Student: The target is an antitoxin from the Bacteroidota/Chlorobiota group: MNPDIKTWLYDILQSINEIDSYYVDRPRIFADYQNDIMIKRAIERNIEIIGEAVNRILKEDKDFQINNARQIIGTRNRIIHGYDRVSDDMIWSIVINHLPKLKIEVEQLLGE

The starting minibinder is: RNYPNVSVDAFLDDDEDEGIRYIHVTLKAKAKDIDELRDMAADAIRELEAEGAELIEYSLGPLDVDGALLVINMIFKLPQ

In silico complex, binder last:
């Protein structure tokens, strides 16, 4: 595997694990996410890191298979460039529906 | 078509490096209104594809662990 891609895959895994660490002792409830500004900012920052890493992987190898890549890259772009917040629905759907699958995919690619 | 039980959020995503533009569409509804949710998604796909856009990602999933709220996320690639 290209060493740069491997590094970016580890960045993705680390950021997913950081988000998971927020929920070790608490349930994943949308209303609680909406009402916790510290968690919202922490999750947004980690999604930004994930989106950056995915974007760099695809620039290096445009045929690299990553689940929901455009959604995560586009969300990262909206976070950095938007003067309005990305909707809570969009961010949380990534956390609930996409990041668990991405974690498994990345772990398999890294042989973990 | 009028879908009073579905909320819509959309944004333009410019990939300036590749010169490609995308539209991200998020639809949300209560689980009891899933038929409206799917119908609105189908209308959006038909309308955007008629204008030359290409559906490149589609997902349906719960927003909460109890499944009371459902979300459809769609991404369309716009024509050059």
């Amino acid at each position: 595997m290209n060493p740069d891609i491997k590094t970016w895959l580890y960045d993705i895994l680390q950021s997913i694990n950081e988000i998971d660490s927020y929920y070790v002792d608490r349930p994943r409830i949308f209303a609680d996410y909406q009402n916790d500004i510290m968690i919202k900012r922490a999750i947004e920052r980690n999604i930004e890191i994930i989106g950056e890493a995915v974007n760099r992987i695809l620039k290096e190898d445009k045929d690299f298979q990553i689940n929901n890549a455009r959604q995560i890259i586009g969300t990262r772009n909206r976070i950095i460039h938007g003067y309005d917040r990305v909707s809570d629905d969009m961010i949380w759907s990534i956390v609930i529906n996409h990041l668990p699958k991405l974690k498994i995919e990345v772990e398999q690619l890294l042989g973990e | 078509r009028n879908y009073p039980n579905v909320s819509v959020d959309a944004f333009l995503d410019d990939d300036e490096d590749e010169g490609i533009r995308y539209i991200h569409v998020t639809l949300k509804a209560k689980a009891k209104d899933i038929d409206e949710l799917r119908d609105m998604a189908a209308d959006a796909i038909r309308e955007l594809e008629a204008e030359g856009a290409e559906l490149i990602e589609y997902s349906l999933g719960p927003l909460d662990v109890d499944g009371a709220l459902l979300v459809i996320n769609m991404i369309f690639k716009l024509p050059q």

All structures and binding outcomes here are computed predictions, and none comes from an experiment.

The first step is K77R. What does it do?

Tutor: Binder Lys77, on strand 4, has no lasting contact with the target. The change scores level with the parent, the best design so far, and is dropped. Arginine finds no steady partner either.

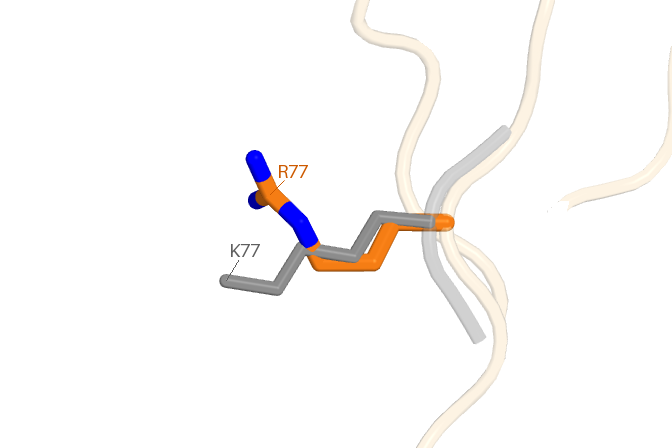
K77R, with no target residue near enough to draw; close-ups show old side chains in gray, new ones in orange and target residues in blue. In every panel, a dashed line is a polar contact in that particular model; the description keeps to bonds found in a majority of the models.

Student: What about H24L, on strand 2?

Tutor: His24 rests against target Gln71 and Gly74. Leucine is inferior by the score. No reliable complex is predicted, so it is only an inference that histidine's flat, polar ring fits better.

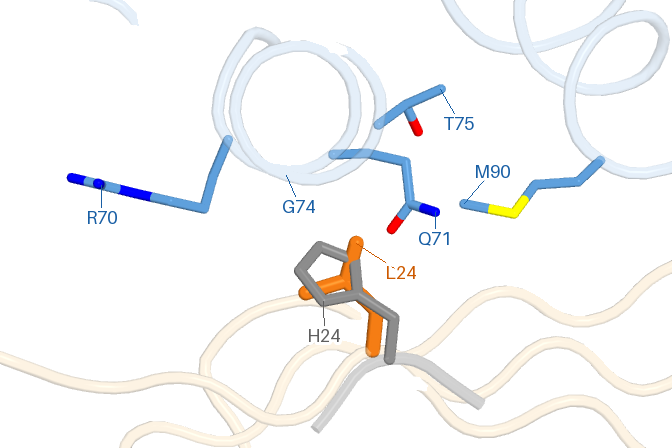
H24L beside target Arg70, Gln71, Gly74, Thr75 and Met90.

Student: And K30P/L63D/D64G?

Tutor: Lys30, on strand 2, has no stable partner. Loop residue Leu63 lies against target Phe30, Asp89, Trp92 and Ser93, with a backbone hydrogen bond to Trp92. Binder Asp64 touches target Phe30 and bonds to its backbone. By the score this variant is inferior. Its placement is uncertain, and this step cannot divide the blame.

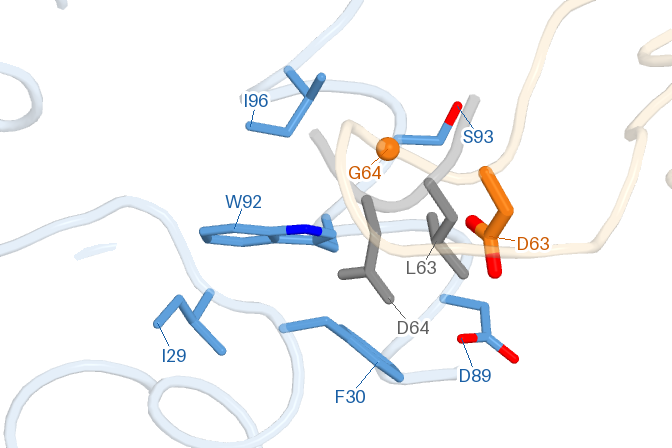
L63D and D64G near target Phe30, Asp89, Trp92 and Ser93.

Student: How does E16D/H24L/L63D fare?

Tutor: Loop residue Glu16 makes no steady contact, while His24 and Leu63 have the partners just described. The result is far inferior by the score, with no dependable binding arrangement. Replacing two interface residues is the likely cause.

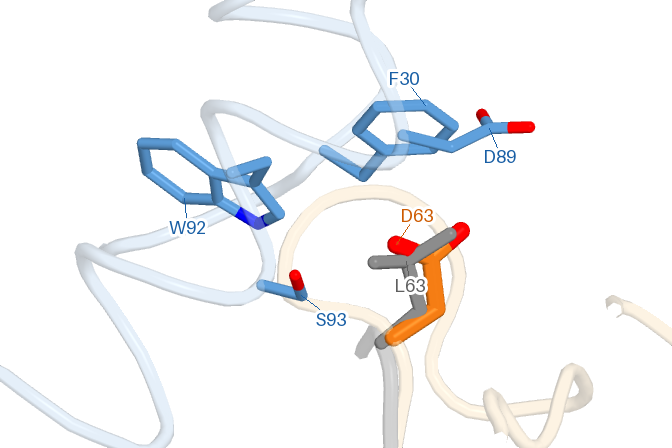
L63D from this variant, overlaid on the parent's pose, with target Phe30, Asp89, Trp92 and Ser93.

Student: And L63D alone?

Tutor: This replaces only the leucine against target Phe30 and Trp92. It is far inferior by the score. The model cannot place it confidently, but aspartate would plausibly bury a charge against aromatic rings and repel target Asp89.

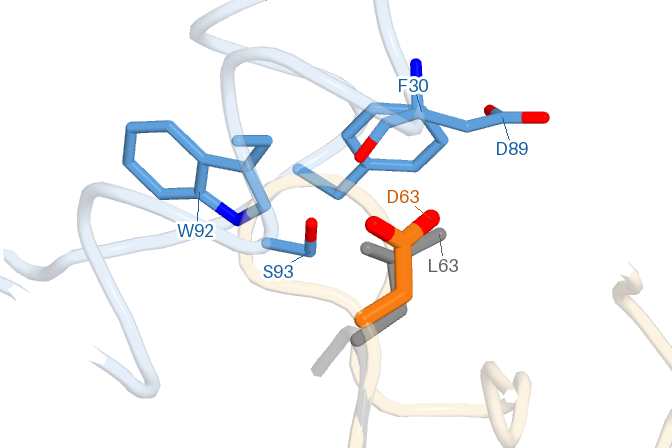
L63D alone, overlaid on the parent's pose, with target Phe30, Asp89, Trp92 and Ser93.

Student: What happens with N73Q, on strand 4?

Tutor: Asn73 touches target Gln71 and hydrogen-bonds to target Ser93. The score hardly moves, so the parent stays. Glutamine bonds to target Gln71, Ser93 and His98, but its flexibility may offset the added bonds.

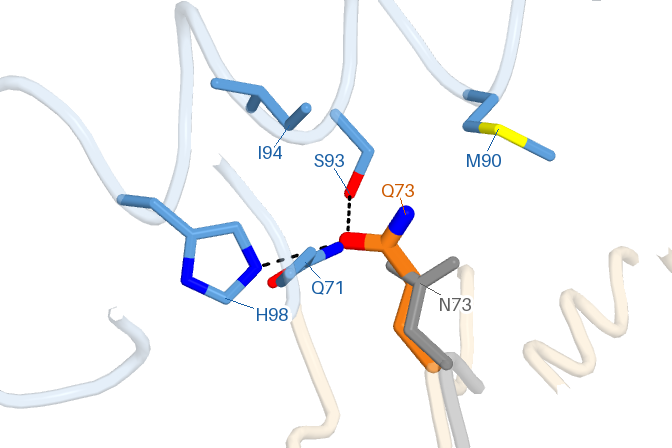
N73Q among target Gln71, Met90, Ser93, Ile94 and His98.

Student: And A68N?

Tutor: Binder Ala68 sits in a loop without a regular target partner. The variant ties with the parent and is set aside. Asparagine picks up no lasting contact.

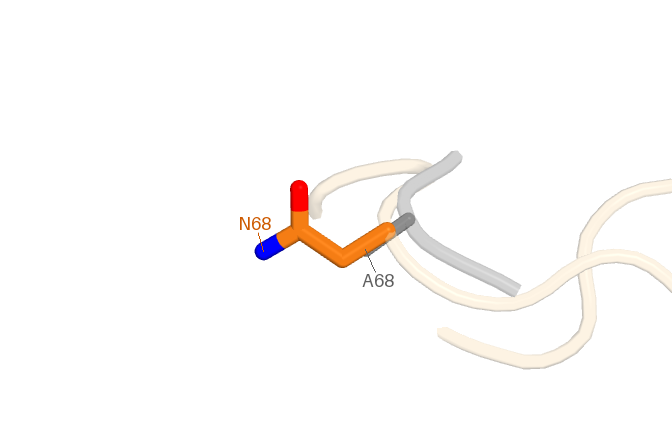
A68N, with no target residue close enough to show.

Student: What about G61N, on strand 3?

Tutor: Gly61 only grazes target Asn97. The score is about the same, and glycine stays. The new side chain leans on Asn97, but contacts elsewhere with target Asn68, Arg70 and Gly74 are lost, perhaps cancelling the gain.

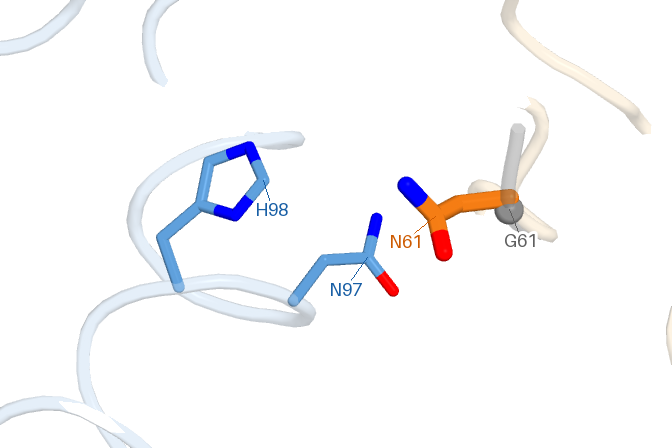
G61N next to target Asn97 and His98.

Student: What does N73D do?

Tutor: The parent still has Asn73 against target Gln71 and Ser93. Aspartate is superior by the score and is carried forward. It hydrogen-bonds to target Gln71, Ser93 and His98. Glutamine reaches the same partners without benefit, so the charge or shorter length probably matters. Elsewhere, binder Asp9 and Thr26 gain contact with target Met90, although Asp9 nears the like-charged target Asp89 and binder Asp13 loses its bond to target Asn77.

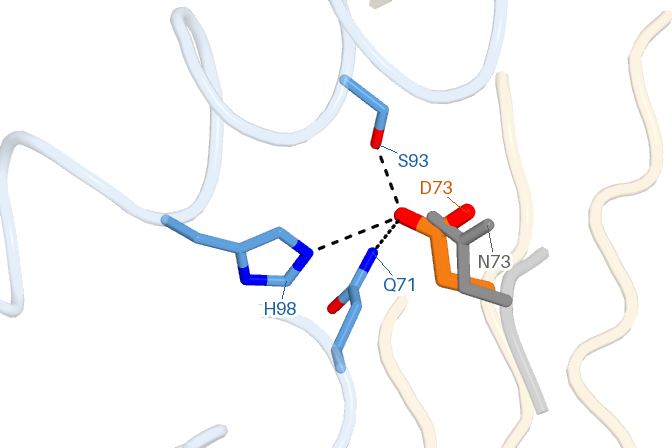
N73D with target Gln71, Ser93 and His98.

Student: And I75L, further along that strand?

Tutor: Ile75 sits against target Arg70 and Gln71. The change is inferior to the new parent by the score. Leucine keeps only Arg70, and binder His24, Ile56 and Glu57 lose contacts too. Isoleucine's branching may suit these neighbours better.

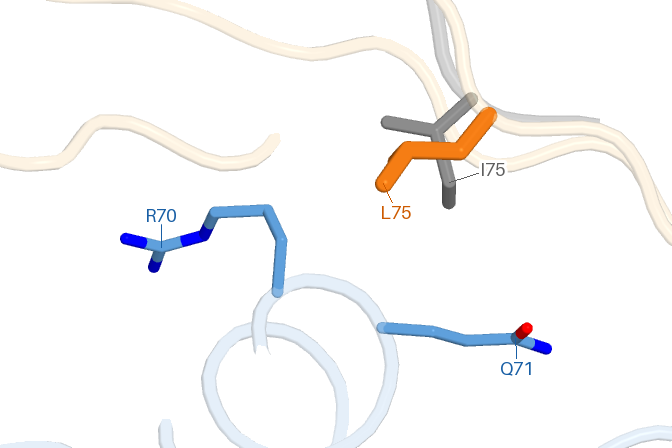
I75L facing target Arg70 and Gln71.

Student: How does K77R do on this parent?

Tutor: Lys77 still lacks a steady partner. The score is essentially unchanged, so lysine stays. Arginine again fails to engage the target.

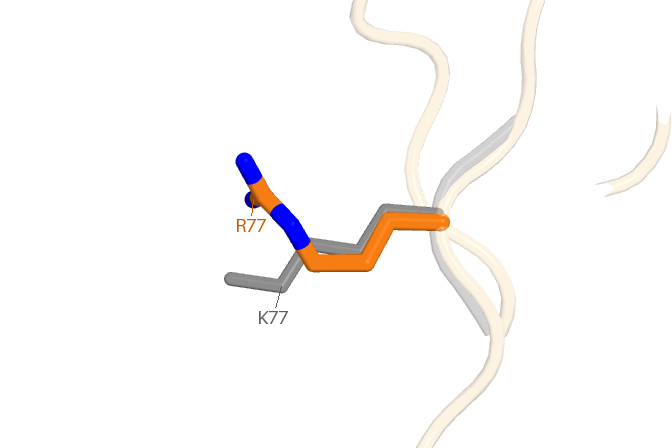
K77R, with no target residue within drawing range.

Student: What about T26S, on strand 2?

Tutor: Thr26 touches target Asp89 and Met90. Serine proves inferior by the score. It retains only Met90, and packing elsewhere on target Ser87 and Ser93 is lost. Threonine's methyl group probably helps seat the sheet.

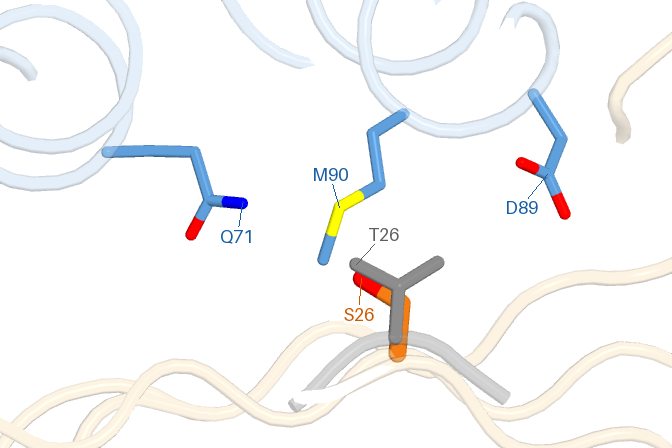
T26S near target Gln71, Asp89 and Met90.

Student: And D9L/H24N/L69I?

Tutor: Asp9, on strand 1, hydrogen-bonds to target Ser87 and touches target Met90. His24 meets target Gln71 and Gly74, and Leu69, on strand 4, meets target Phe30. Together the changes are inferior by the score. Leu9 contacts target Val86 and Met90 but loses the hydrogen bond, Asn24 only skims the surface, and Ile69 has no steady contact. Any of these losses could be responsible.

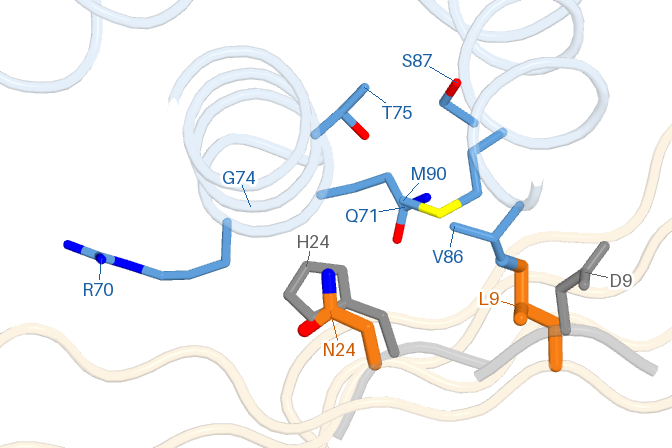
D9L and H24N with target Gln71, Gly74, Val86, Ser87 and Met90.

Student: What comes of E57M, on strand 3?

Tutor: Glu57 touches target Asn68 and hydrogen-bonds to the backbone of target Arg70. By the score methionine is superior, and it joins Asp73 in the parent. It lies against target Gln71, which binder Asp73 now releases. A flexible nonpolar chain may cover this patch more cheaply than a charge that must shed water.

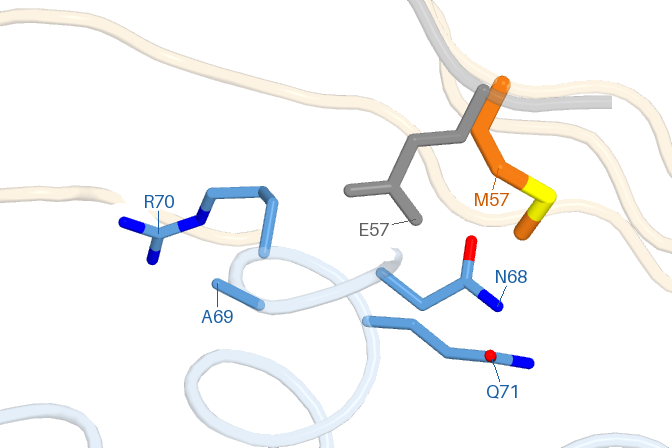
E57M beside target Asn68, Ala69, Arg70 and Gln71.

Student: And M57E/D64G/I75S?

Tutor: Met57 contacts target Gln71, Asp64 contacts target Phe30, and Ile75 contacts target Arg70 and Gln71. This combination is inferior by the score. Glu57 bonds to the target backbone from Ala69 to Gln71, but Gly64 and Ser75 scarcely reach the target. Lost packing may outweigh those bonds, though no single change is isolated.

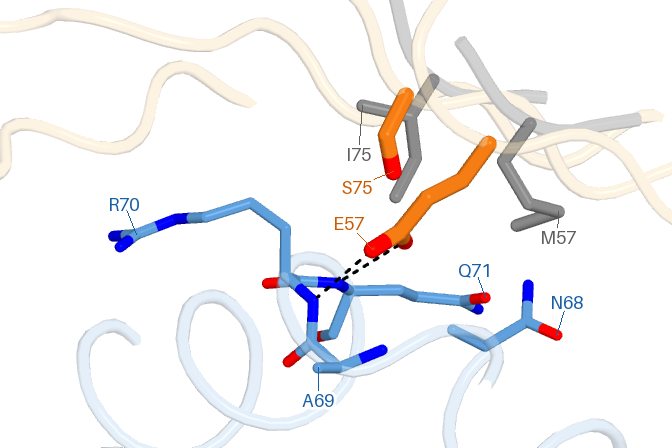
M57E and I75S with target Asn68, Ala69, Arg70 and Gln71.

Student: What about V25E/I75L/K77R?

Tutor: Val25, on strand 2, just brushes target Met90, Ile75 rests on target Arg70 and Gln71, and Lys77 has no steady partner. The variant is superior by the score, and all three changes are kept. Glu25 still only brushes Met90, Leu75 holds only Arg70, and Arg77 stays free. Binder Met57 gains target Asn68, while binder Ile56 loses target Arg70. These contacts do not explain the gain, especially as I75L alone hurts an earlier parent and K77R alone is neutral.

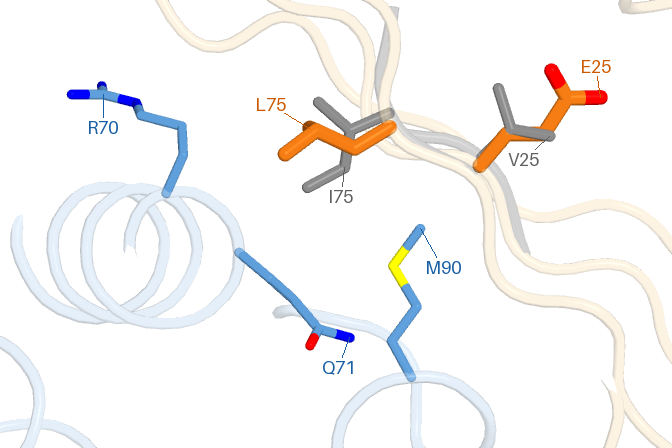
I75L and V25E with target Arg70, Gln71 and Met90.

Student: Which design is best overall?

Tutor: The one carrying V25E/E57M/N73D/I75L/K77R, which is far superior to the start by the score and has a confidently predicted interface: RNYPNVSVDAFLDDDEDEGIRYIHETLKAKAKDIDELRDMAADAIRELEAEGAELIMYSLGPLDVDGALLVIDMLFRLPQ

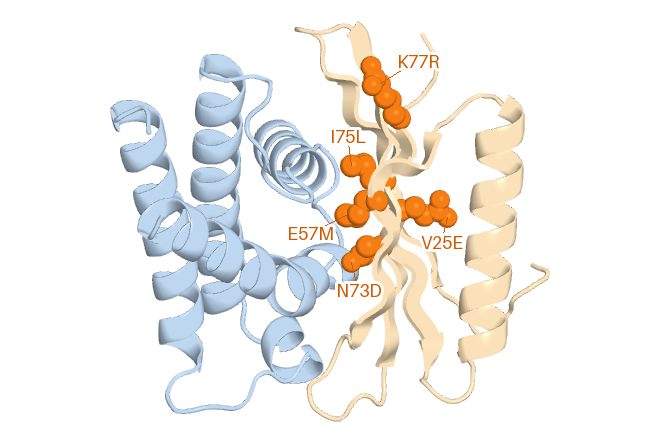
The final complex, with the target pale blue, the binder pale orange and side chains that differ from the start as orange spheres.

Student: What does this target want from a binder?

Tutor: The predictions favor a sheet with close packing and well-placed charges. On the binder, they favor hydrophobic Leu63 against target Phe30 and Trp92, methionine at 57 against target Asn68 and Gln71, and a short acid at 73 bonding to target Ser93 and His98. They also favor keeping His24 over target Gln71 and Gly74, and Thr26 over target Asp89 and Met90. Position 75 offers target Arg70 a bulky nonpolar chain, with the choice of isoleucine or leucine apparently depending on context.

Other modelled contacts go untested. Binder Phe11 covers target Gly74, Arg78 and Met90. Salt bridges join binder Asp13 and Asp15 to target Arg70, binder Asp17 to target Lys59, and binder Lys28 to target Asp89.

The predictions argue most strongly against aspartate at binder position 63, and also against leucine at 24 and serine at 26. The single changes at binder positions 68 and 77, away from the interface, bring no predicted gain.